# Editing a minibinder against a Pseudomonas DUF3077 protein

The target is a DUF3077 domain-containing protein from Pseudomonas, possibly a single domain of it, and the binder has 92 residues. Every structure and outcome here is computed, and none is measured.

Target sequence: MKKLVPDPPYPIPFVTIISDLDPEEAMAHANKLMHTLSDTVHAYTVCQRDARLDVMMDSVEILGQLVISLVRHARAKGAPV

Starting design: QDLLDPFADPENAAYAGPILFLAWYQKRGYPRAAERLAEGVVERLMRRRGLSREEAESIVRSNARYAARYLPEEFIEAFDRRRDRYADLDEQ

This is the structural model for those sequences.
């Protein structure tokens, strides 16, 4: 049995944060991913080649969604953020 | 349009990260990096949603201004801890 309308998506349509992920673990993951995200945004802003810009921005979009999803998960579970 | 609410429109999720960094660059006084990032988001809005450049620029500006007032502290702290790695941002 398949719904005609998909369930409302979590911030990333194809990815969800597992419901029992500890909020402190979620923040630890978010902090590590922020490392990569910050480097990718920086690389995007200084890069001159057009073909690489699309790949970098695609990565920024996905990493940004992951970080935001992990932070929101931690906040929903009551962790200080 | 509210590009920062992925639950209202899943396609908006794609822009939340870039807009938050755009707001951070603007808040910290990195106008060249901010302009570069804004241009990328504008071009994606034009391509994905068929907007004119003027429409896309207006949407990006309004969302960046909104994000700047509500910038998550964890973004500010994480990026500020890594600022030394991005010394060329200080050339602005």
């Amino acid at each position: 049995m398949k719904k005609l309308v998909p369930d409302p998506p979590y911030p990333i349509p194809f990815v969800t944060i597992i419901s029992d992920l500890d909020p402190e673990e979620a923040m630890a993951h978010a902090n590590k991913l922020m490392h990569t995200l910050s480097d990718t945004v920086h690389a995007y802003t200084v890069c001159q080649r057009d073909a690489r810009l699309d790949v970098m921005m695609d990565s920024v979009e996905i990493l940004g969604q992951l970080v935001i999803s992990l932070v929101r998960h931690a906040r929903a579970k009551g962790a200080p953020v | 349009q509210d590009l920062l609410d992925p639950f209202a429109d899943p396609e908006n999720a794609a822009y939340a990260g870039p807009i938050l960094f755009l707001a951070w660059y603007q808040k910290r006084g990195y106008p060249r990096a901010a302009e570069r990032l804004a241009e990328g988001v504008v071009e994606r809005l034009m391509r994905r949603r068929g907007l004119s450049r003027e429409e896309a620029e207006s949407i990006v500006r309004s969302n960046a201004r909104y994000a700047a007032r509500y910038l998550p502290e964890e973004f500010i702290e994480a990026f500020d801890r890594r600022r030394d790695r991005y010394a060329d941002l200080d050339e602005q």

The binder lies across a helical face of the target, mainly using its second, third and fifth helices. In the middle, binder Phe21, Leu37 and Phe75 cover a nonpolar patch that includes target Met34, Val41, Tyr44 and Val67. On one side, binder Arg44, Arg47 and Arg48 meet the acidic cluster of target Asp54, Asp58 and Glu61. On the other, binder Arg82, Arg85 and Tyr86 surround target Asp39.

Each design is made from, and compared with, the best so far, called the working design. Residues belong to the binder unless marked as the target's.

## Design 1

Tyrosine in place of Arg47, phenylalanine in place of Arg48 and lysine in place of Arg82 give a poorer predicted binder. Salt bridges to target Asp54 and Glu61 disappear, and neither new ring finds a lasting partner. Lys82 keeps the bridge to target Asp39, so the two lost charges are the likelier cause.

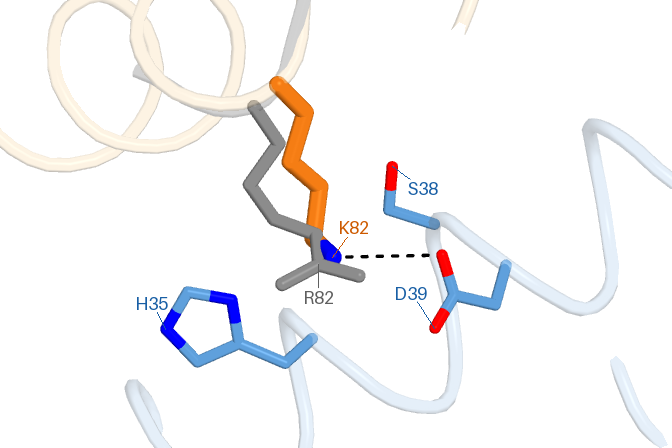
Lysine (orange) in place of Arg82 (gray), with target His35, Ser38 and Asp39 (blue). Dashes in these pictures mark polar contacts in a single prediction; only those that persist from model to model count as bonds in the text.

## Design 2

Glutamate in place of Arg36, phenylalanine in place of Arg47 and isoleucine in place of Phe75 are disfavored by the calculation. Position 36 trades a hydrogen bond to the target backbone for salt bridges with target Arg49 and Arg52. However, Phe47 cannot pair with target Asp54, and the smaller Ile75 loses target Val67 and Ile68, which may outweigh the new bridges.

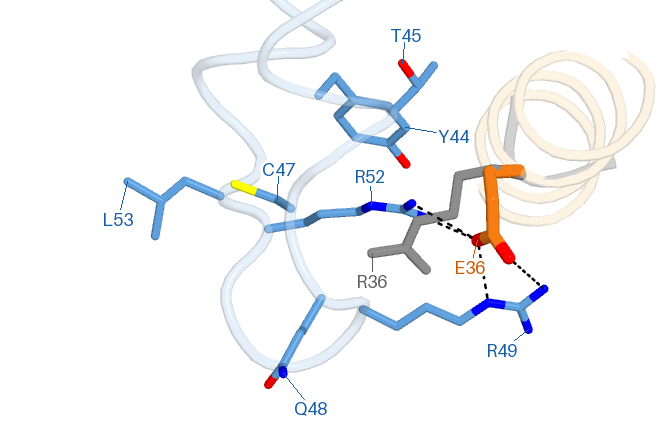
Glutamate in place of Arg36, with target Thr45, Cys47, Arg49 and Arg52.

## Design 3

Isoleucine in place of Tyr25 and tryptophan in place of Glu74 are predicted to be harmless, but bring no gain and are not kept. Position 25 lets go of target Val41 and Thr45. Trp74 gives up a salt bridge to target Arg75 and lies against target Met27, Met34 and Val71, so the new packing may offset the losses.

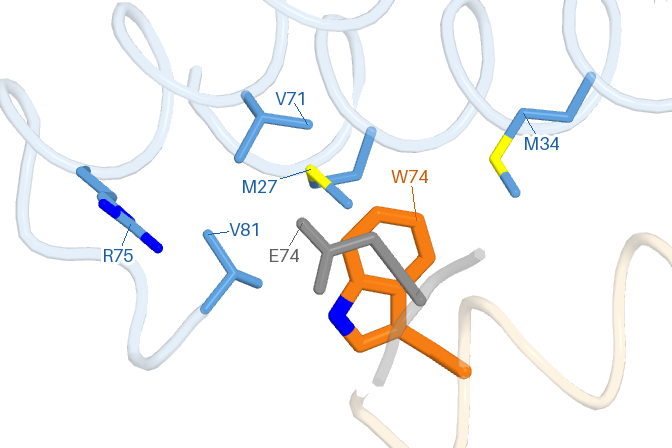
Tryptophan in place of Glu74, with target Met27, Met34, Val71 and Arg75.

## Design 4

With arginine in place of Leu20, aspartate in place of Tyr25 and lysine in place of Arg82, the design is a far poorer predicted binder. It cannot be placed reliably on the target. Leu20 and Tyr25 normally cover target Ile68, Val41 and Thr45, where a charge would probably lose its surrounding water without gaining a partner.

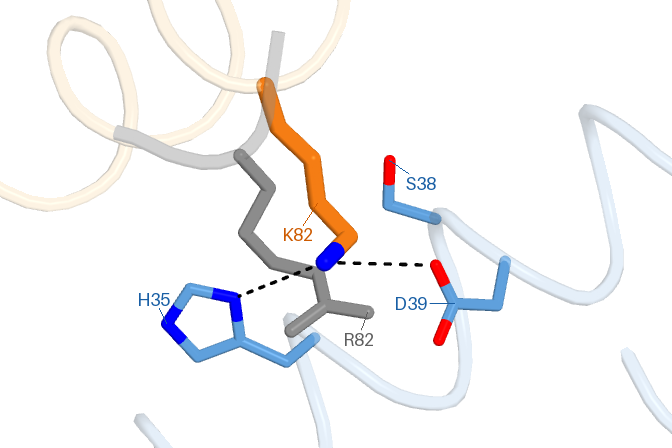
Lysine in place of Arg82, beside target His35, Ser38 and Asp39.

## Design 5

Leucine in place of Ala14, tyrosine in place of Pro18 and tryptophan in place of Phe21 are expected to hurt badly. No dependable binding arrangement emerges. All three edits enlarge residues that already touch the target, with Pro18 against target Met57, Val60 and Glu61, so crowding is a plausible cause.

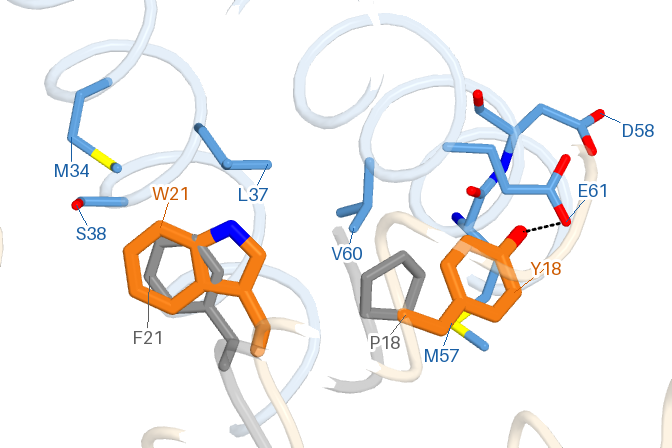
Tryptophan in place of Phe21 and tyrosine in place of Pro18, with target Met34, Leu37, Met57 and Val60.

## Design 6

Aspartate in place of Val41, aspartate in place of Glu74 and methionine in place of Leu89 are strongly disfavored by the calculation. The modelled complex is too uncertain to show new contacts. Val41 only grazes target Met57, but a charge there might destabilize the binder's helix, while the shorter Asp74 might fall short of target Arg75.

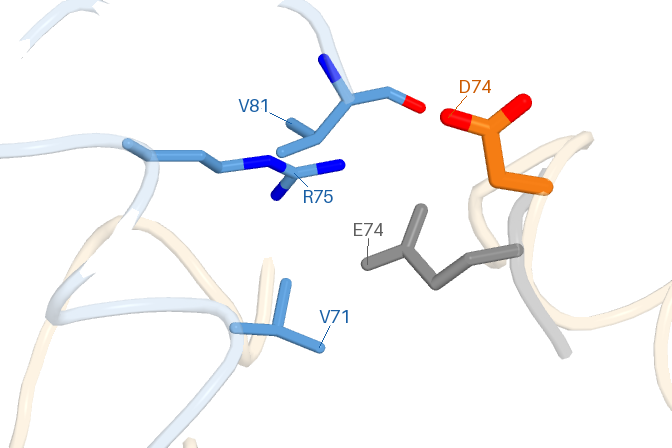
Aspartate in place of Glu74, overlaid on the working design's pose near target Val71 and Arg75.

## Design 7

Glutamate in place of Ala33 and phenylalanine in place of Arg82 leave predicted binding about the same, and are not kept. Position 33 still touches target Thr45. Phe82 forfeits the bonds to target His35 and Asp39, but Arg85 gains a hydrogen bond to that histidine and may compensate.

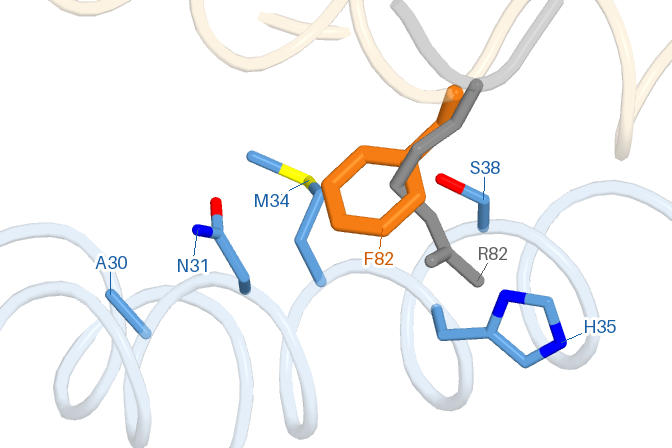
Phenylalanine in place of Arg82, with the old binder overlaid on the new pose near target His35 and Ser38.

## Design 8

Tryptophan in place of Arg44 and glutamate in place of Ser62 make a better predicted binder, which becomes the working design. The salt bridges from Arg44 to the acidic cluster are gone. Instead, Trp44 rests against target Asp54, Met57 and Glu61 and forms a hydrogen bond to target Asp58.

An indole ring offers both a broad nonpolar face and an NH donor, which plausibly suits a methionine surrounded by acids. Position 62 makes no lasting target contact before or after, though its contribution cannot be separated from the tryptophan's.

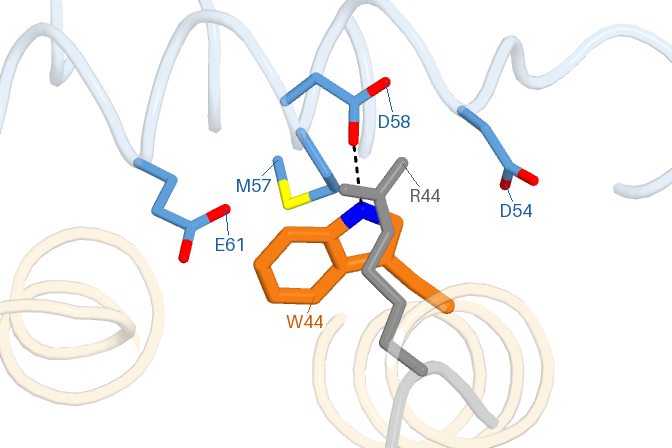
Tryptophan in place of Arg44, with target Asp54, Met57, Asp58 and Glu61.

## Design 9

Methionine in place of Pro6, tryptophan in place of Phe75 and threonine in place of Tyr86 are predicted to be very harmful. The binder shifts, with position 6 leaving target Ile68 and position 75 exchanging target Val67 for a hydrogen bond to target Asn31. Thr86 bonds to target His42 but seems too short to reproduce the tyrosine's network with target Ser38 and Asp39.

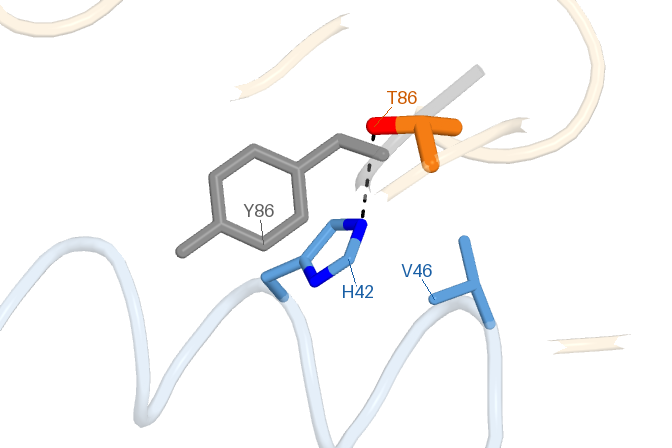
Threonine in place of Tyr86, with the old binder overlaid on the new pose near target His42 and Val46.

## Design 10

Tyrosine in place of Phe7 and alanine in place of Arg36 are neutral in the calculation, and the working design stands. Tyr7 keeps target Ile68 but loses target Val71 and Arg72, while Ala36 drops the hydrogen bonds to the backbone of target Thr45 and Cys47. New salt bridges, from Asp5 to target Arg72 and from Arg85 to target Asp39, may balance this.

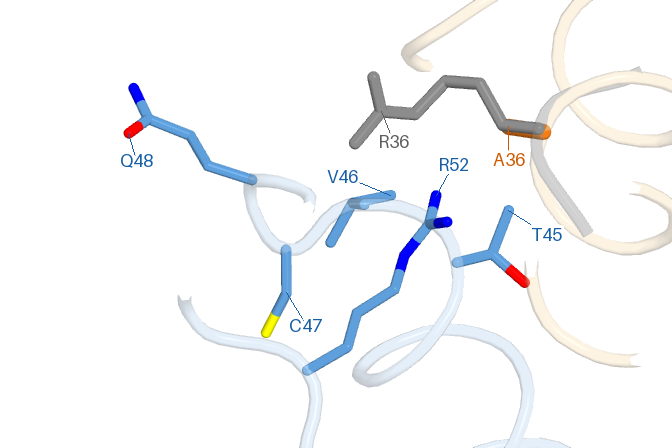
Alanine in place of Arg36, with target Thr45, Cys47 and Arg52.

## Design 11

Histidine in place of Asn12, methionine in place of Phe21 and glutamate in place of Arg81 are expected neither to help nor to hurt, and are not carried forward. Met21 retains target Ser38 and Val41 but loses target His42. Glu81 gains a hydrogen bond to target His35, and His12 has no lasting partner. Flexible methionine appears to do much of the ring's job.

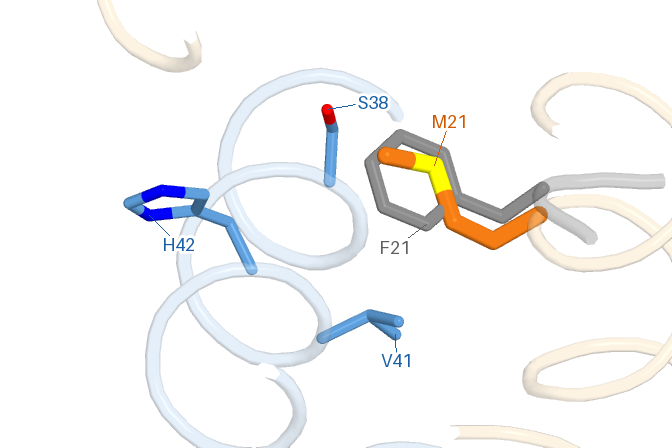
Methionine in place of Phe21, with target Ser38, Val41 and His42.

## Design 12

With aspartate in place of Ala8 and leucine in place of Phe21, the design is predicted to bind far more weakly. Its placement is unreliable, and the old contacts do not explain so large a drop. Branched leucine may fit against target Ser38 and Val41 less well than methionine, or Asp8 may unsettle the first helix, where alanine only brushes target Arg72.

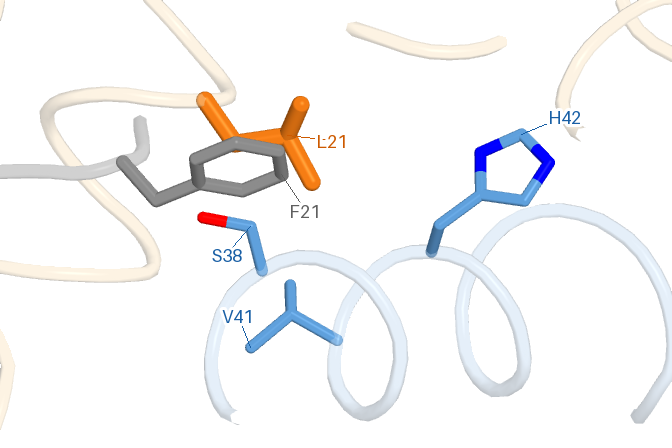
Leucine in place of Phe21, with target Ser38, Val41 and His42.

## Design 13

Serine in place of Ala14 and asparagine in place of Phe75 yield a much poorer predicted binder, with no well-defined position on the target. Ala14 makes only glancing contact, whereas Phe75 covers target Met34 and Val67. A small polar amide on that greasy patch is the more likely problem.

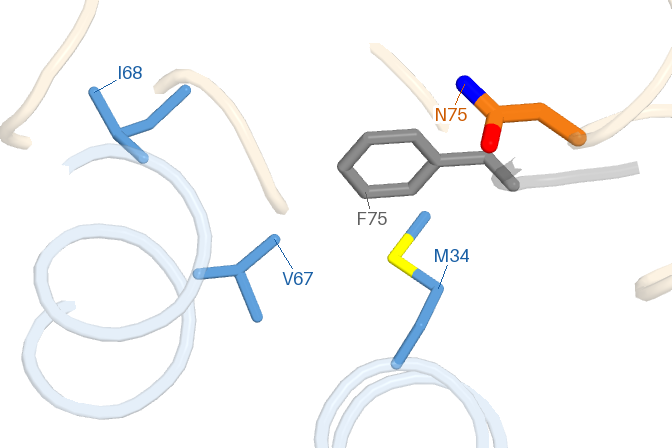
Asparagine in place of Phe75, with target Met34, Val67 and Ile68.

## Design 14

Serine in place of Phe21, tryptophan in place of Leu37 and asparagine in place of Arg47 are expected to hurt. The binder moves, and Trp37 extends its reach to target Thr45, Met57 and Val60. Meanwhile, Ser21 retains only target Val41, and Asn47 loses the salt bridge to target Asp54. Wider packing at one position apparently fails to repay these losses.

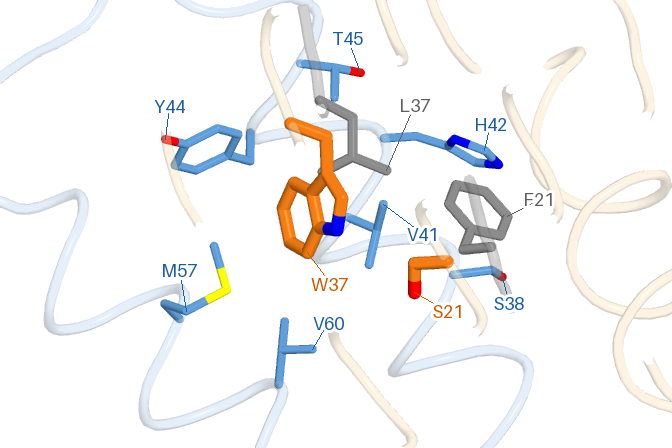
Tryptophan in place of Leu37 and serine in place of Phe21, with target Val41, Tyr44, Met57 and Val60.

## Design 15

Phenylalanine in place of both Arg82 and Tyr86, with proline in place of Asp88, is heavily disfavored by the calculation. No trustworthy complex results. The edits remove the groups that bond to target Ser38, Asp39 and His42. Since Phe82 is tolerated in design 7, suspicion falls more on the missing tyrosine hydroxyl and on proline's tendency to disrupt a helix.

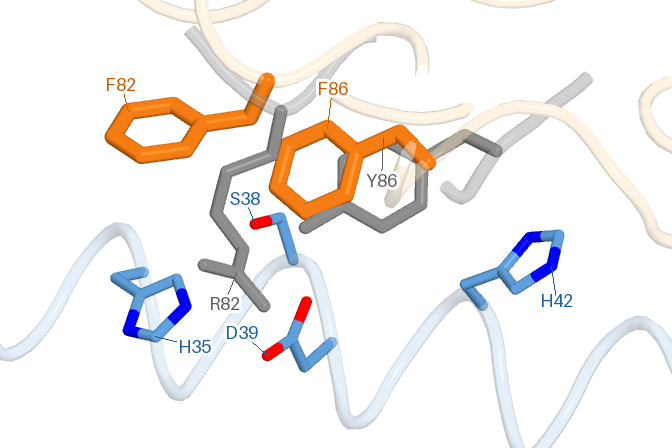
Phenylalanine in place of Tyr86 and Arg82, overlaid on the working design's pose near target His35, Ser38, Asp39 and His42.

## Design 16

With proline in place of Ala14, methionine in place of Phe21 and arginine in place of Ser58, the design is predicted to bind more tightly and becomes the working design. Pro14 settles against target Glu61, which alanine only skims, and may also stiffen its loop. Met21 again holds target Ser38 and Val41, while Arg58 makes no persistent target contact.

Elsewhere, Glu39 pairs with target Arg49, Glu74 meets target Val71 and Arg81 bonds to target His35. No single edit can take the credit.

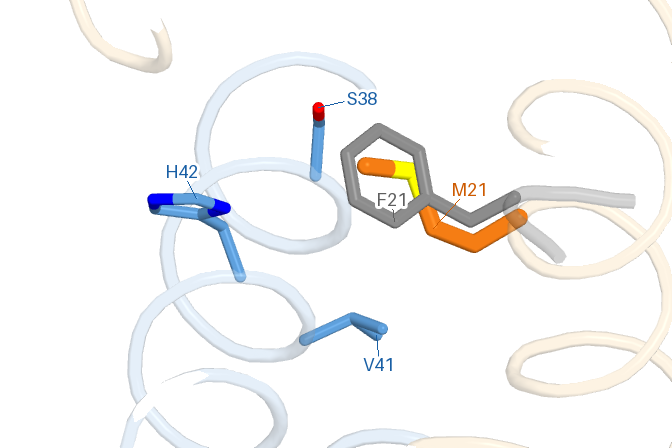
Methionine in place of Phe21, beside target Ser38, Val41 and His42.

## Design 17

Alanine in place of Pro18, arginine in place of Pro31 and histidine in place of Asp88 are predicted to be severely harmful. Ala18 keeps target Met57 but loses target Val60, His88 lacks the hydrogen bond to target His42, and the binder shifts. Position 31 has no lasting target contact either way, though replacing two prolines could alter the binder's own shape.

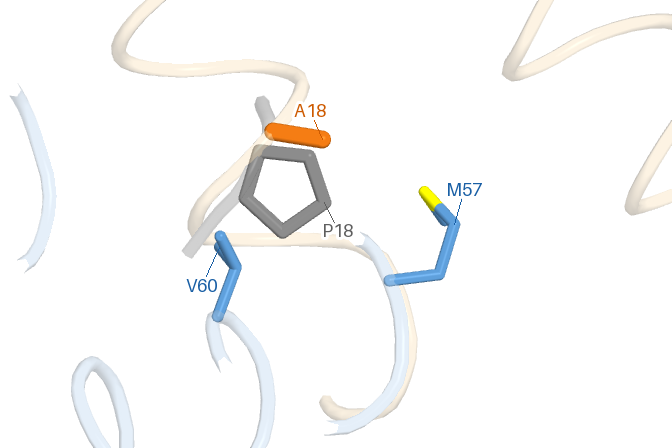
Alanine in place of Pro18, with target Met57 and Val60.

## Design 18

Leucine in place of Glu39 and glutamine in place of Gly40 produce a far poorer predicted binder. The salt bridge to target Arg49 goes, as does the backbone hydrogen bond from position 40 to target Tyr44. Gln40 instead presses against target Tyr44 and Thr45, and the binder moves, losing contacts near its N terminus. Glycine may allow a close approach that glutamine blocks.

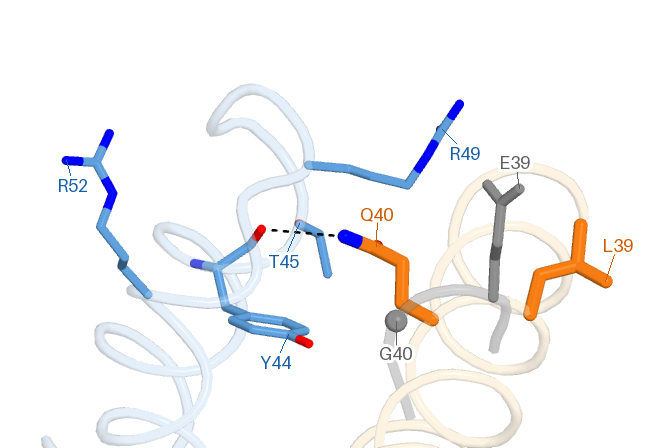
Glutamine in place of Gly40 and leucine in place of Glu39, with target Tyr44, Thr45 and Arg49.

## The final design and what the target wants

Design 16 is the best overall and a far better predicted binder than the start, with a confidently modelled interface. It combines Trp44 and Glu62 from design 8 with Pro14, Met21 and Arg58.

Final sequence: QDLLDPFADPENAPYAGPILMLAWYQKRGYPRAAERLAEGVVEWLMRRRGLSREEAERIVRENARYAARYLPEEFIEAFDRRRDRYADLDEQ

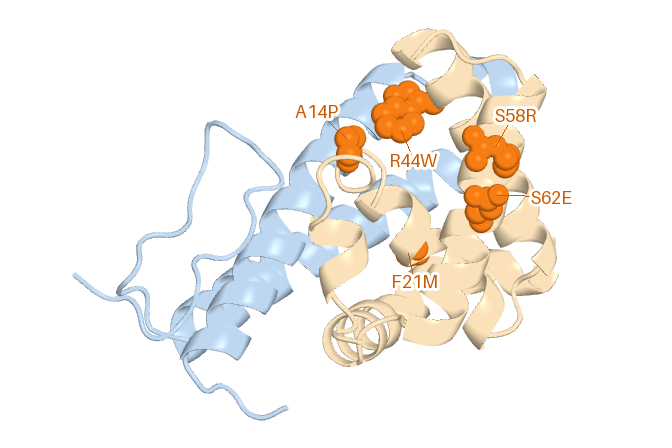
The final complex, with the target in pale blue, the binder in pale orange and side chains that differ from the start as orange spheres.

Every design changes several residues, so preferences at single positions are inferences. In the center, the predictions favor nonpolar side chains of fitting size: phenylalanine at 75 on target Met34 and Val67, proline at 18 on target Met57 and Val60, leucine at 37 on target Val41 and Tyr44, and methionine or phenylalanine at 21 on target Ser38 and Val41.

At the target's acidic cluster, they favor tryptophan at 44 and proline at 14, with Arg47 and Arg48 supplying positive charge. Elsewhere, they favor keeping Tyr86 bonded to target Ser38 and Asp39, Asp88 bonded to target His42, and Gly40 close to target Tyr44. Positions 36 and 82 appear more forgiving, since each can lose its arginine without a net predicted cost.

The predictions argue against charged or small polar residues on the nonpolar patch, enlarging several packed residues at once, and removing the charges at 47 and 48 or the hydrogen-bonding groups at 86 and 88. Every design that visibly shifts the binder is disfavored, even when it gains contacts, so added packing looks most promising where it preserves the existing fit.